Designing a minibinder for a YorD domain protein

The bacteriophage SP-beta YorD domain-containing protein from Bacillales offers a binder a chemically mixed surface. Greasy side chains lie beside polar and charged ones across its strands, its loops and a long helix, so a partner must cover hydrophobic patches without leaving their polar neighbors buried and unpaired.

The target sequence: MLIQANRIDSDGFIIEPVIVLLTDVLQSDVISVSVPEGTYIPKWTGSEWIEGATEEYKNAVDNPQSDPSELEVLRQENTLLKAQVQASSDRSDFQEELISEMAMLVYP

The starting binder, with 87 residues and three helices: SNKEKITKLELEKIRFAIENLKKMIEKGGDKSMLPYMQMRVEGIQRMIKEAFKDYEVEPEDKLELIKSYLEAVKAFEKLQEKLKKKQ

Structure prediction before any mutation:
């Protein structure tokens, strides 16, 4: 039986998702406890997930269409915005690679 | 190619990751889960890239994974747009 888990860094923040077997003996940095709903940035305490996000980060996630001053956005959310743009770009590039792969599989 | 064939278990892990994410997206939720869902999409992207680079994967399995991944991304992007319009 497969379980969705997450690998954490030394501060308790998620580095990457991992899939494990129910019967696996997990390394201490692999957490199989589910991330709770309503958690913007999960932080593992050693026994539970807690909220690791700032109020500014939560506001940015909740109000992406809000038009605050550009300076306020850049001061507090620059990393989030850059990450969102980069993730969207990476996803688009990967989709193009997959479409090309599909074409090669159909018309070899 | 010198690549090993992908094991059934490794292939099932990728399938499971995609389906588990699809279920989370279908359940919906609020904006707070979007960053975590995005990280999950990035994780699946890496799993697929590594599988296709490092292993021999049968064409039928590749097509299934590609289709399933693209469906999950489309669902995620629809959820993002839906939640963006809610205030």

All structures and effects described here come from a prediction model, and real binding may differ. Each step alters the baseline, meaning the best design so far, and only improvements carry forward.

We begin with K13E in the binder's first helix, and predicted affinity falls sharply. Lys13 lies against the target's Leu2 and Ile19, whereas the glutamate variant cannot be placed reliably. Lysine's long hydrocarbon stem probably suits this greasy patch better than a shorter, acidic side chain.

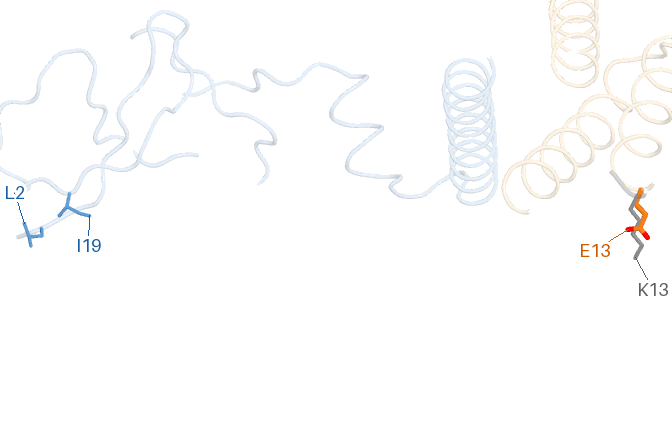
K13E beside target Leu2 and Ile19, with the old side chain gray, the new one orange and target residues blue. These views use one predicted model apiece and draw its polar contacts as dashes; the text follows the consensus of the predictions, so the two can differ.

With R46K/F52M in the second helix, predicted binding is weaker. Arg46 only grazes target Ile15 and Glu16, while Lys46 forms a salt bridge to Glu16. Met52 gives up Phe52's faint contact with target Leu98 and Glu101, and binder Pro35 leaves target Tyr57. Either substitution could be responsible.

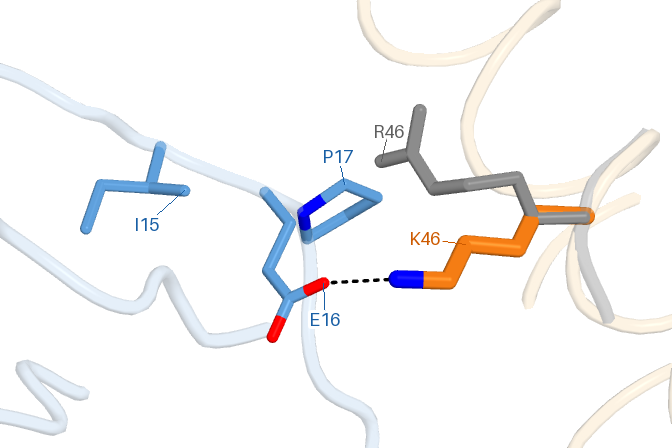
R46K near target Ile15, Glu16 and Pro17.

I66Y, in the third helix, is predicted to be advantageous. Tyr66 rests on the target's Leu98, Glu101 and Met102, as isoleucine does, and adds a hydrogen bond to Glu101. A ring tipped with a hydroxyl seems well matched to this partly greasy, partly acidic surface. Elsewhere, binder Met33, Gln38 and Glu42 gain contact with target Glu37, Gln84 and Ala87, respectively. I66Y joins the baseline.

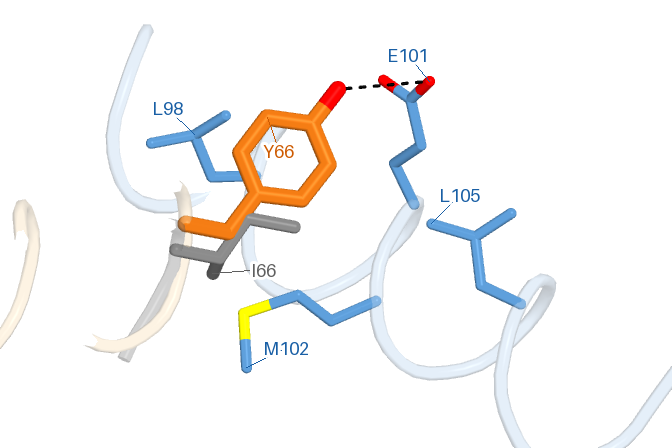
I66Y with target Leu98, Glu101, Met102 and Leu105.

Q38E/R40M, in the second helix, lowers predicted affinity. Position 38 trades contact with target Gln84 for a salt bridge to Arg91. Arg40 hydrogen-bonds to target Gln4 and leans on Pro17, but Met40 merely brushes both, a loss that may outweigh the new charge pair.

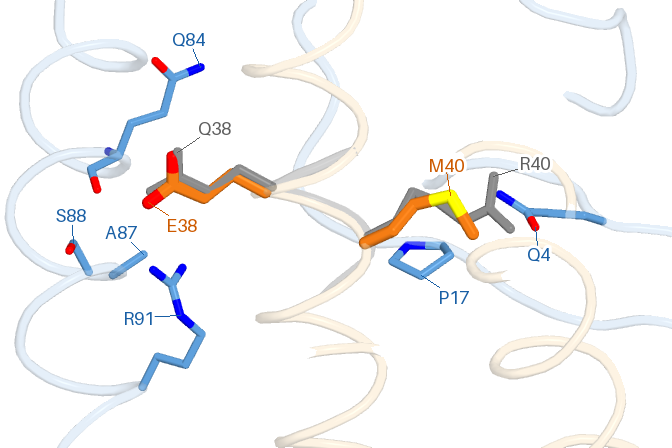
Q38E/R40M amid target Gln4, Pro17, Gln84 and Arg91.

R46L is predicted to be severely damaging, leaving no dependable model of the complex. Arg46 only skims target Ile15, Glu16 and Pro17, so direct contacts do not explain the size of the effect. A positive charge near Glu16 may matter.

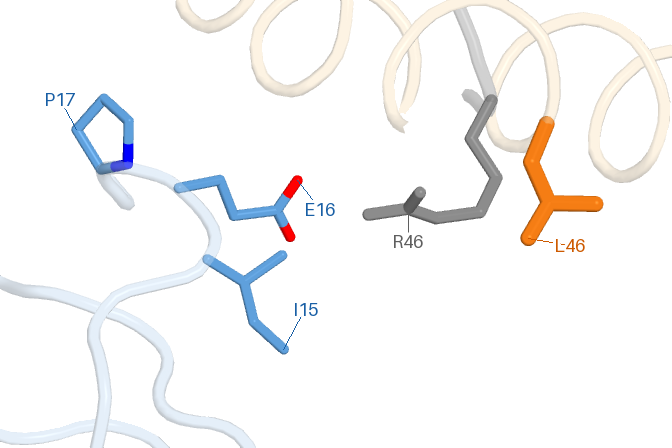
R46L alongside target Ile15, Glu16 and Pro17.

Predicted affinity falls with R40M/K49R. Met40 touches target Gln4 but loses the hydrogen bond and the contact with Pro17. Further along the second helix, Arg49 scarcely reaches target Phe94, against which Lys49 rests. This step cannot separate the two effects.

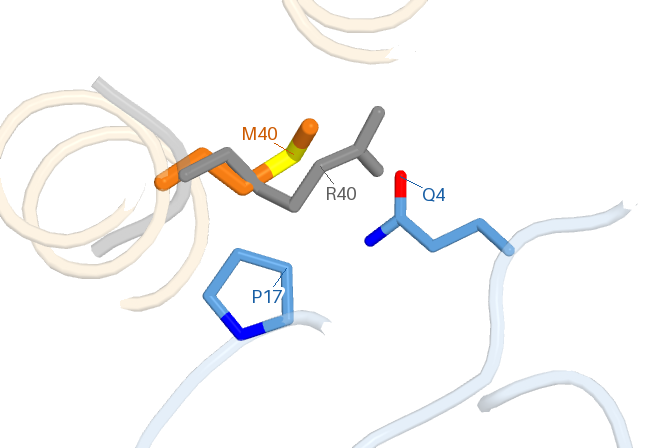
R40M next to target Gln4 and Pro17.

F16L, in the first helix, makes predicted binding much weaker. Phe16 spreads across the target's strand residues Leu2, Ile3, Gln4 and Ile19, and with leucine the binder's placement becomes uncertain. Leucine is hydrophobic too, so the ring's breadth and flatness are probably what count.

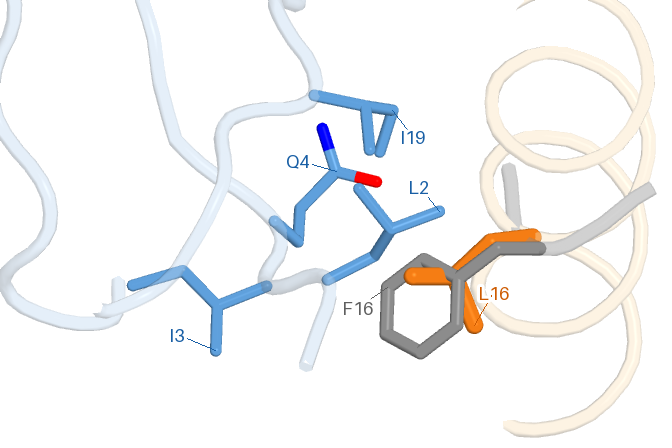
F16L against target Leu2, Ile3, Gln4 and Ile19.

After Y36S in the second helix, predicted affinity falls steeply. Tyr36 nestles against target Ile14 and Val35 while hydrogen-bonding to Asn6. The serine variant yields no convincing complex, presumably because it keeps a hydroxyl but loses the ring that provides reach and packing.

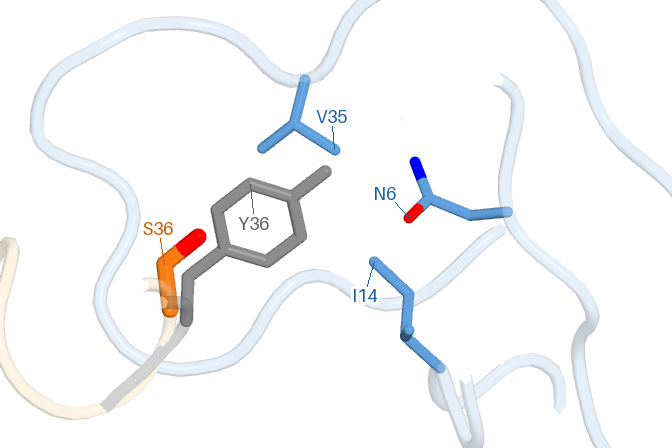
Y36S with target Asn6, Ile14 and Val35.

R40Q/E42K is predicted to be highly damaging. Gln40 preserves the hydrogen bond to target Gln4 and the contact with Pro17, although binder Met39 loses touch with that proline. Lys42 abandons Glu42's contact with target Ala87. The charge reversal may contribute, but it is never tested alone.

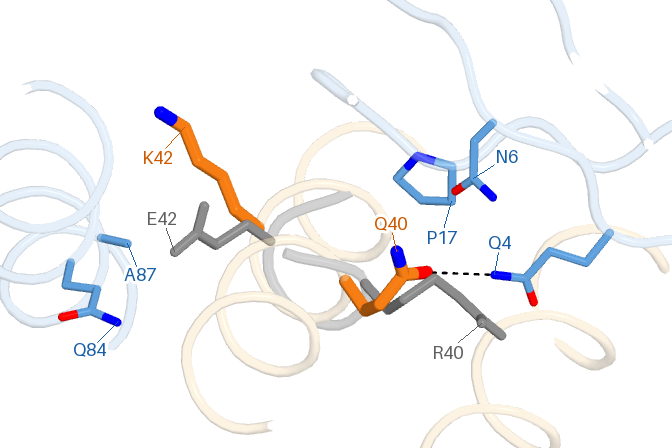
R40Q/E42K among target Gln4, Asn6, Pro17, Gln84 and Ala87.

Predicted binding is far weaker with Y36E/F76Y, and no reliable arrangement emerges. Glutamate would put a charge where Tyr36 meets the target's hydrophobic Ile14 and Val35. Losing that ring fits the serine result, though the substitution at third-helix Phe76, which grazes target Arg91, may add to the cost.

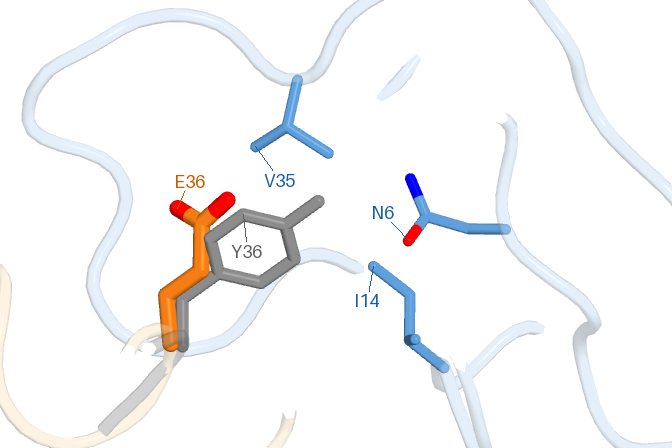
Y36E near target Asn6, Ile14 and Val35.

R40M on its own lowers predicted affinity. Met40 stays against target Gln4 but forfeits the hydrogen bond and the Pro17 contact. Binder Asn20 and Tyr36 form hydrogen bonds to Gln4 instead, apparently without making up for arginine's combination of a long stem and a polar tip.

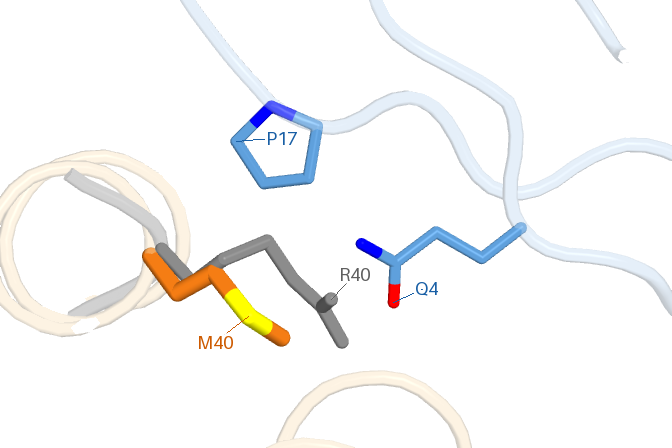
R40M beside target Gln4 and Pro17.

K27R, in the first helix, is predicted to be damaging. Lys27 forms a salt bridge with target Glu37, which Arg27 hardly contacts, and binder Gln38 slips away from target Gln84. Since the charge is unchanged, side-chain geometry is the likely cause.

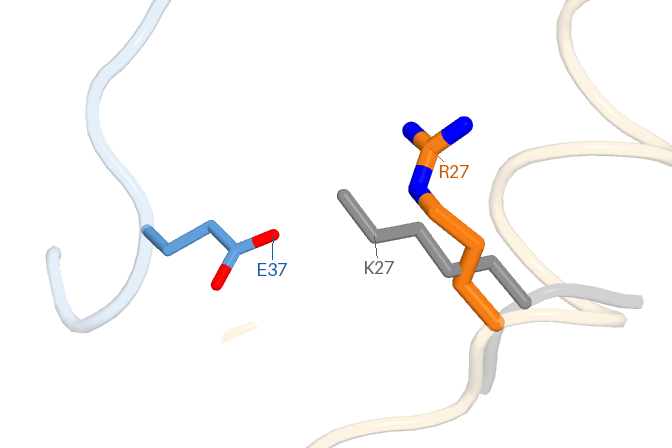
K27R and target Glu37.

With F76M, predicted affinity falls. Phe76 is only in glancing contact with target Arg91, and Met76 has no lasting partner. Binder Glu77 also loses its salt bridge to Arg91, and binder Glu42 leaves target Ala87, suggesting that the ring helps position other residues.

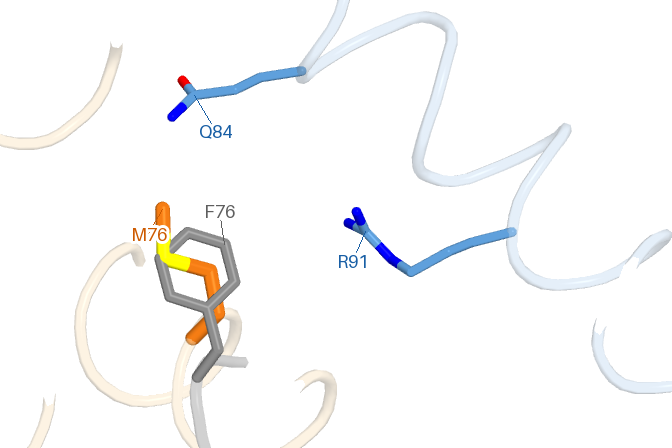
F76M near target Gln84 and Arg91.

Q45Y, in the second helix, greatly weakens predicted binding. Gln45 sits against target Phe94, while the tyrosine variant finds no trustworthy fit. Aromatic rings often pair well, but there may be too little room for another here.

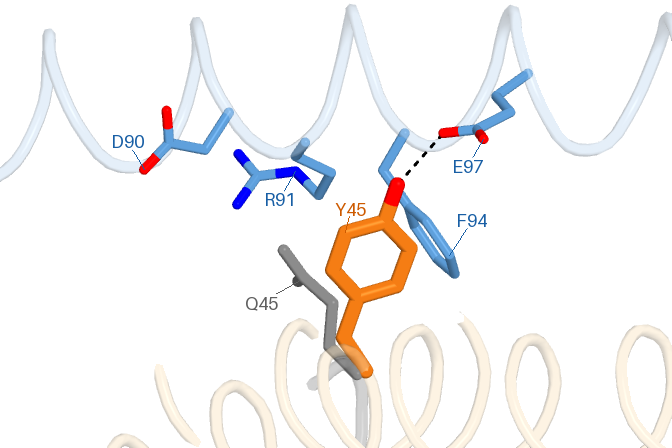
Q45Y with target Asp90, Arg91, Phe94 and Glu97.

E77P/Q87M brings a large fall in predicted affinity. Pro77 loses Glu77's salt bridge to target Arg91 and, lacking a backbone amide hydrogen, may disturb the third helix. At the binder's tail, residue 87 only brushes target Asp62 in either form, making proline the likelier cause.

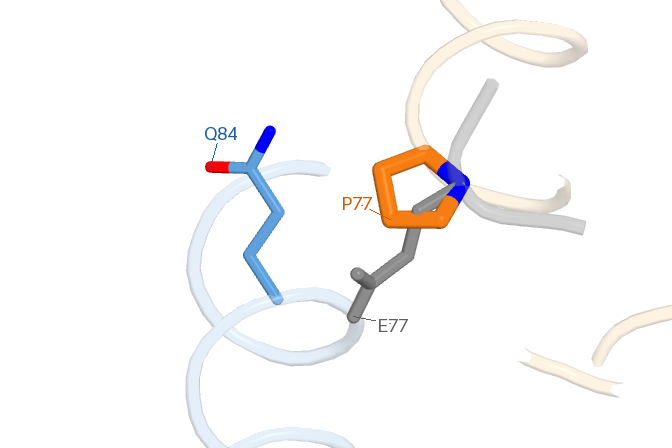
E77P near target Gln84, with the old binder overlaid on the new pose.

N20H/K49E is predicted to be very damaging. His20 still meets target Gln4 and Glu49 still meets target Phe94, so these contacts offer little explanation. Elsewhere, binder Gln38 and Met39 separate from target Gln84 and Pro17, respectively, which may reflect a wider shift.

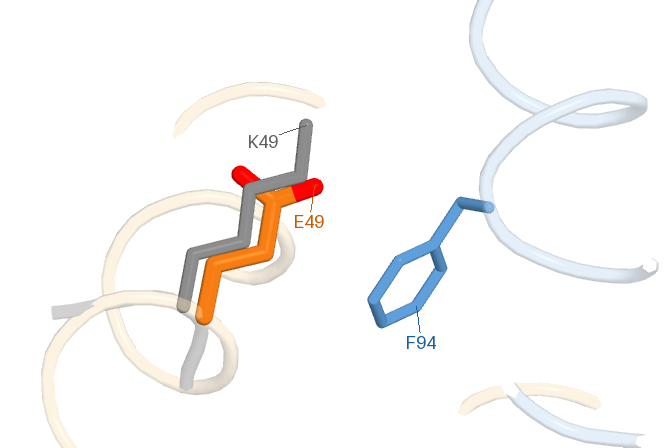
K49E beside target Phe94.

With G29K/K31R, in the loop between the first two helices, predicted affinity rises sharply. Gly29 has no steady partner, whereas Lys29 takes over the salt bridge to target Glu37 from binder Lys27. Arg31 retains lysine's contacts with target Val61 and Asp62, adds Pro64, and hydrogen-bonds to the backbone of Val61 instead of Asp62. Binder Met33 also reaches target Thr39. Long, positive side chains seem to suit these acidic surroundings, though neither substitution can take sole credit. Both enter the baseline.

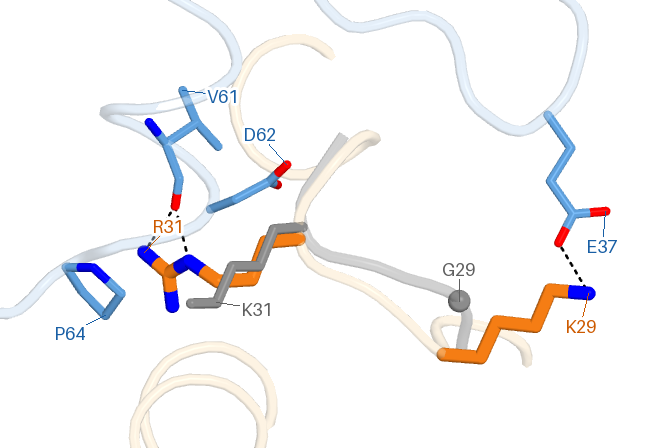
G29K/K31R with target Glu37, Val61, Asp62 and Pro64.

The best design overall carries G29K/K31R/I66Y, with a confidently modelled interface and much stronger predicted binding than the starting binder.

Its sequence: SNKEKITKLELEKIRFAIENLKKMIEKGKDRSMLPYMQMRVEGIQRMIKEAFKDYEVEPEDKLELYKSYLEAVKAFEKLQEKLKKKQ

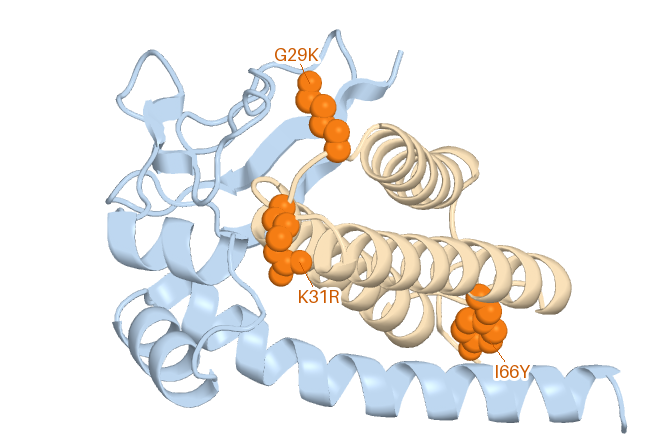
The whole final complex, with the target pale blue, the binder pale orange and side chains that differ from the start as orange spheres.

The predictions favor a binder that combines hydrophobic coverage with well-placed polar groups. Against the target's strands and neighboring loops, that means a broad aromatic ring at binder position 16, tyrosine at 36, and the long stems and positive tips of Lys13 and Arg40. Along the target's long helix, they favor tyrosine at binder position 66, pairing with target Glu101, and glutamine over tyrosine at 45, beside target Phe94. In the binder's loop, Lys29 and Arg31 are favored together, reaching target Glu37 and the backbone of Val61.

The same predictions argue against removing the rings at binder positions 16 and 36, putting an acid at 13, or replacing Arg40 with methionine, and probably against proline within the third helix. They also favor keeping the binder's Arg46 and Phe76, which seem to matter more than their slight contacts suggest. A new salt bridge is no guarantee of stronger predicted binding: the favored designs add polar contacts while preserving the packing already present at the substituted positions.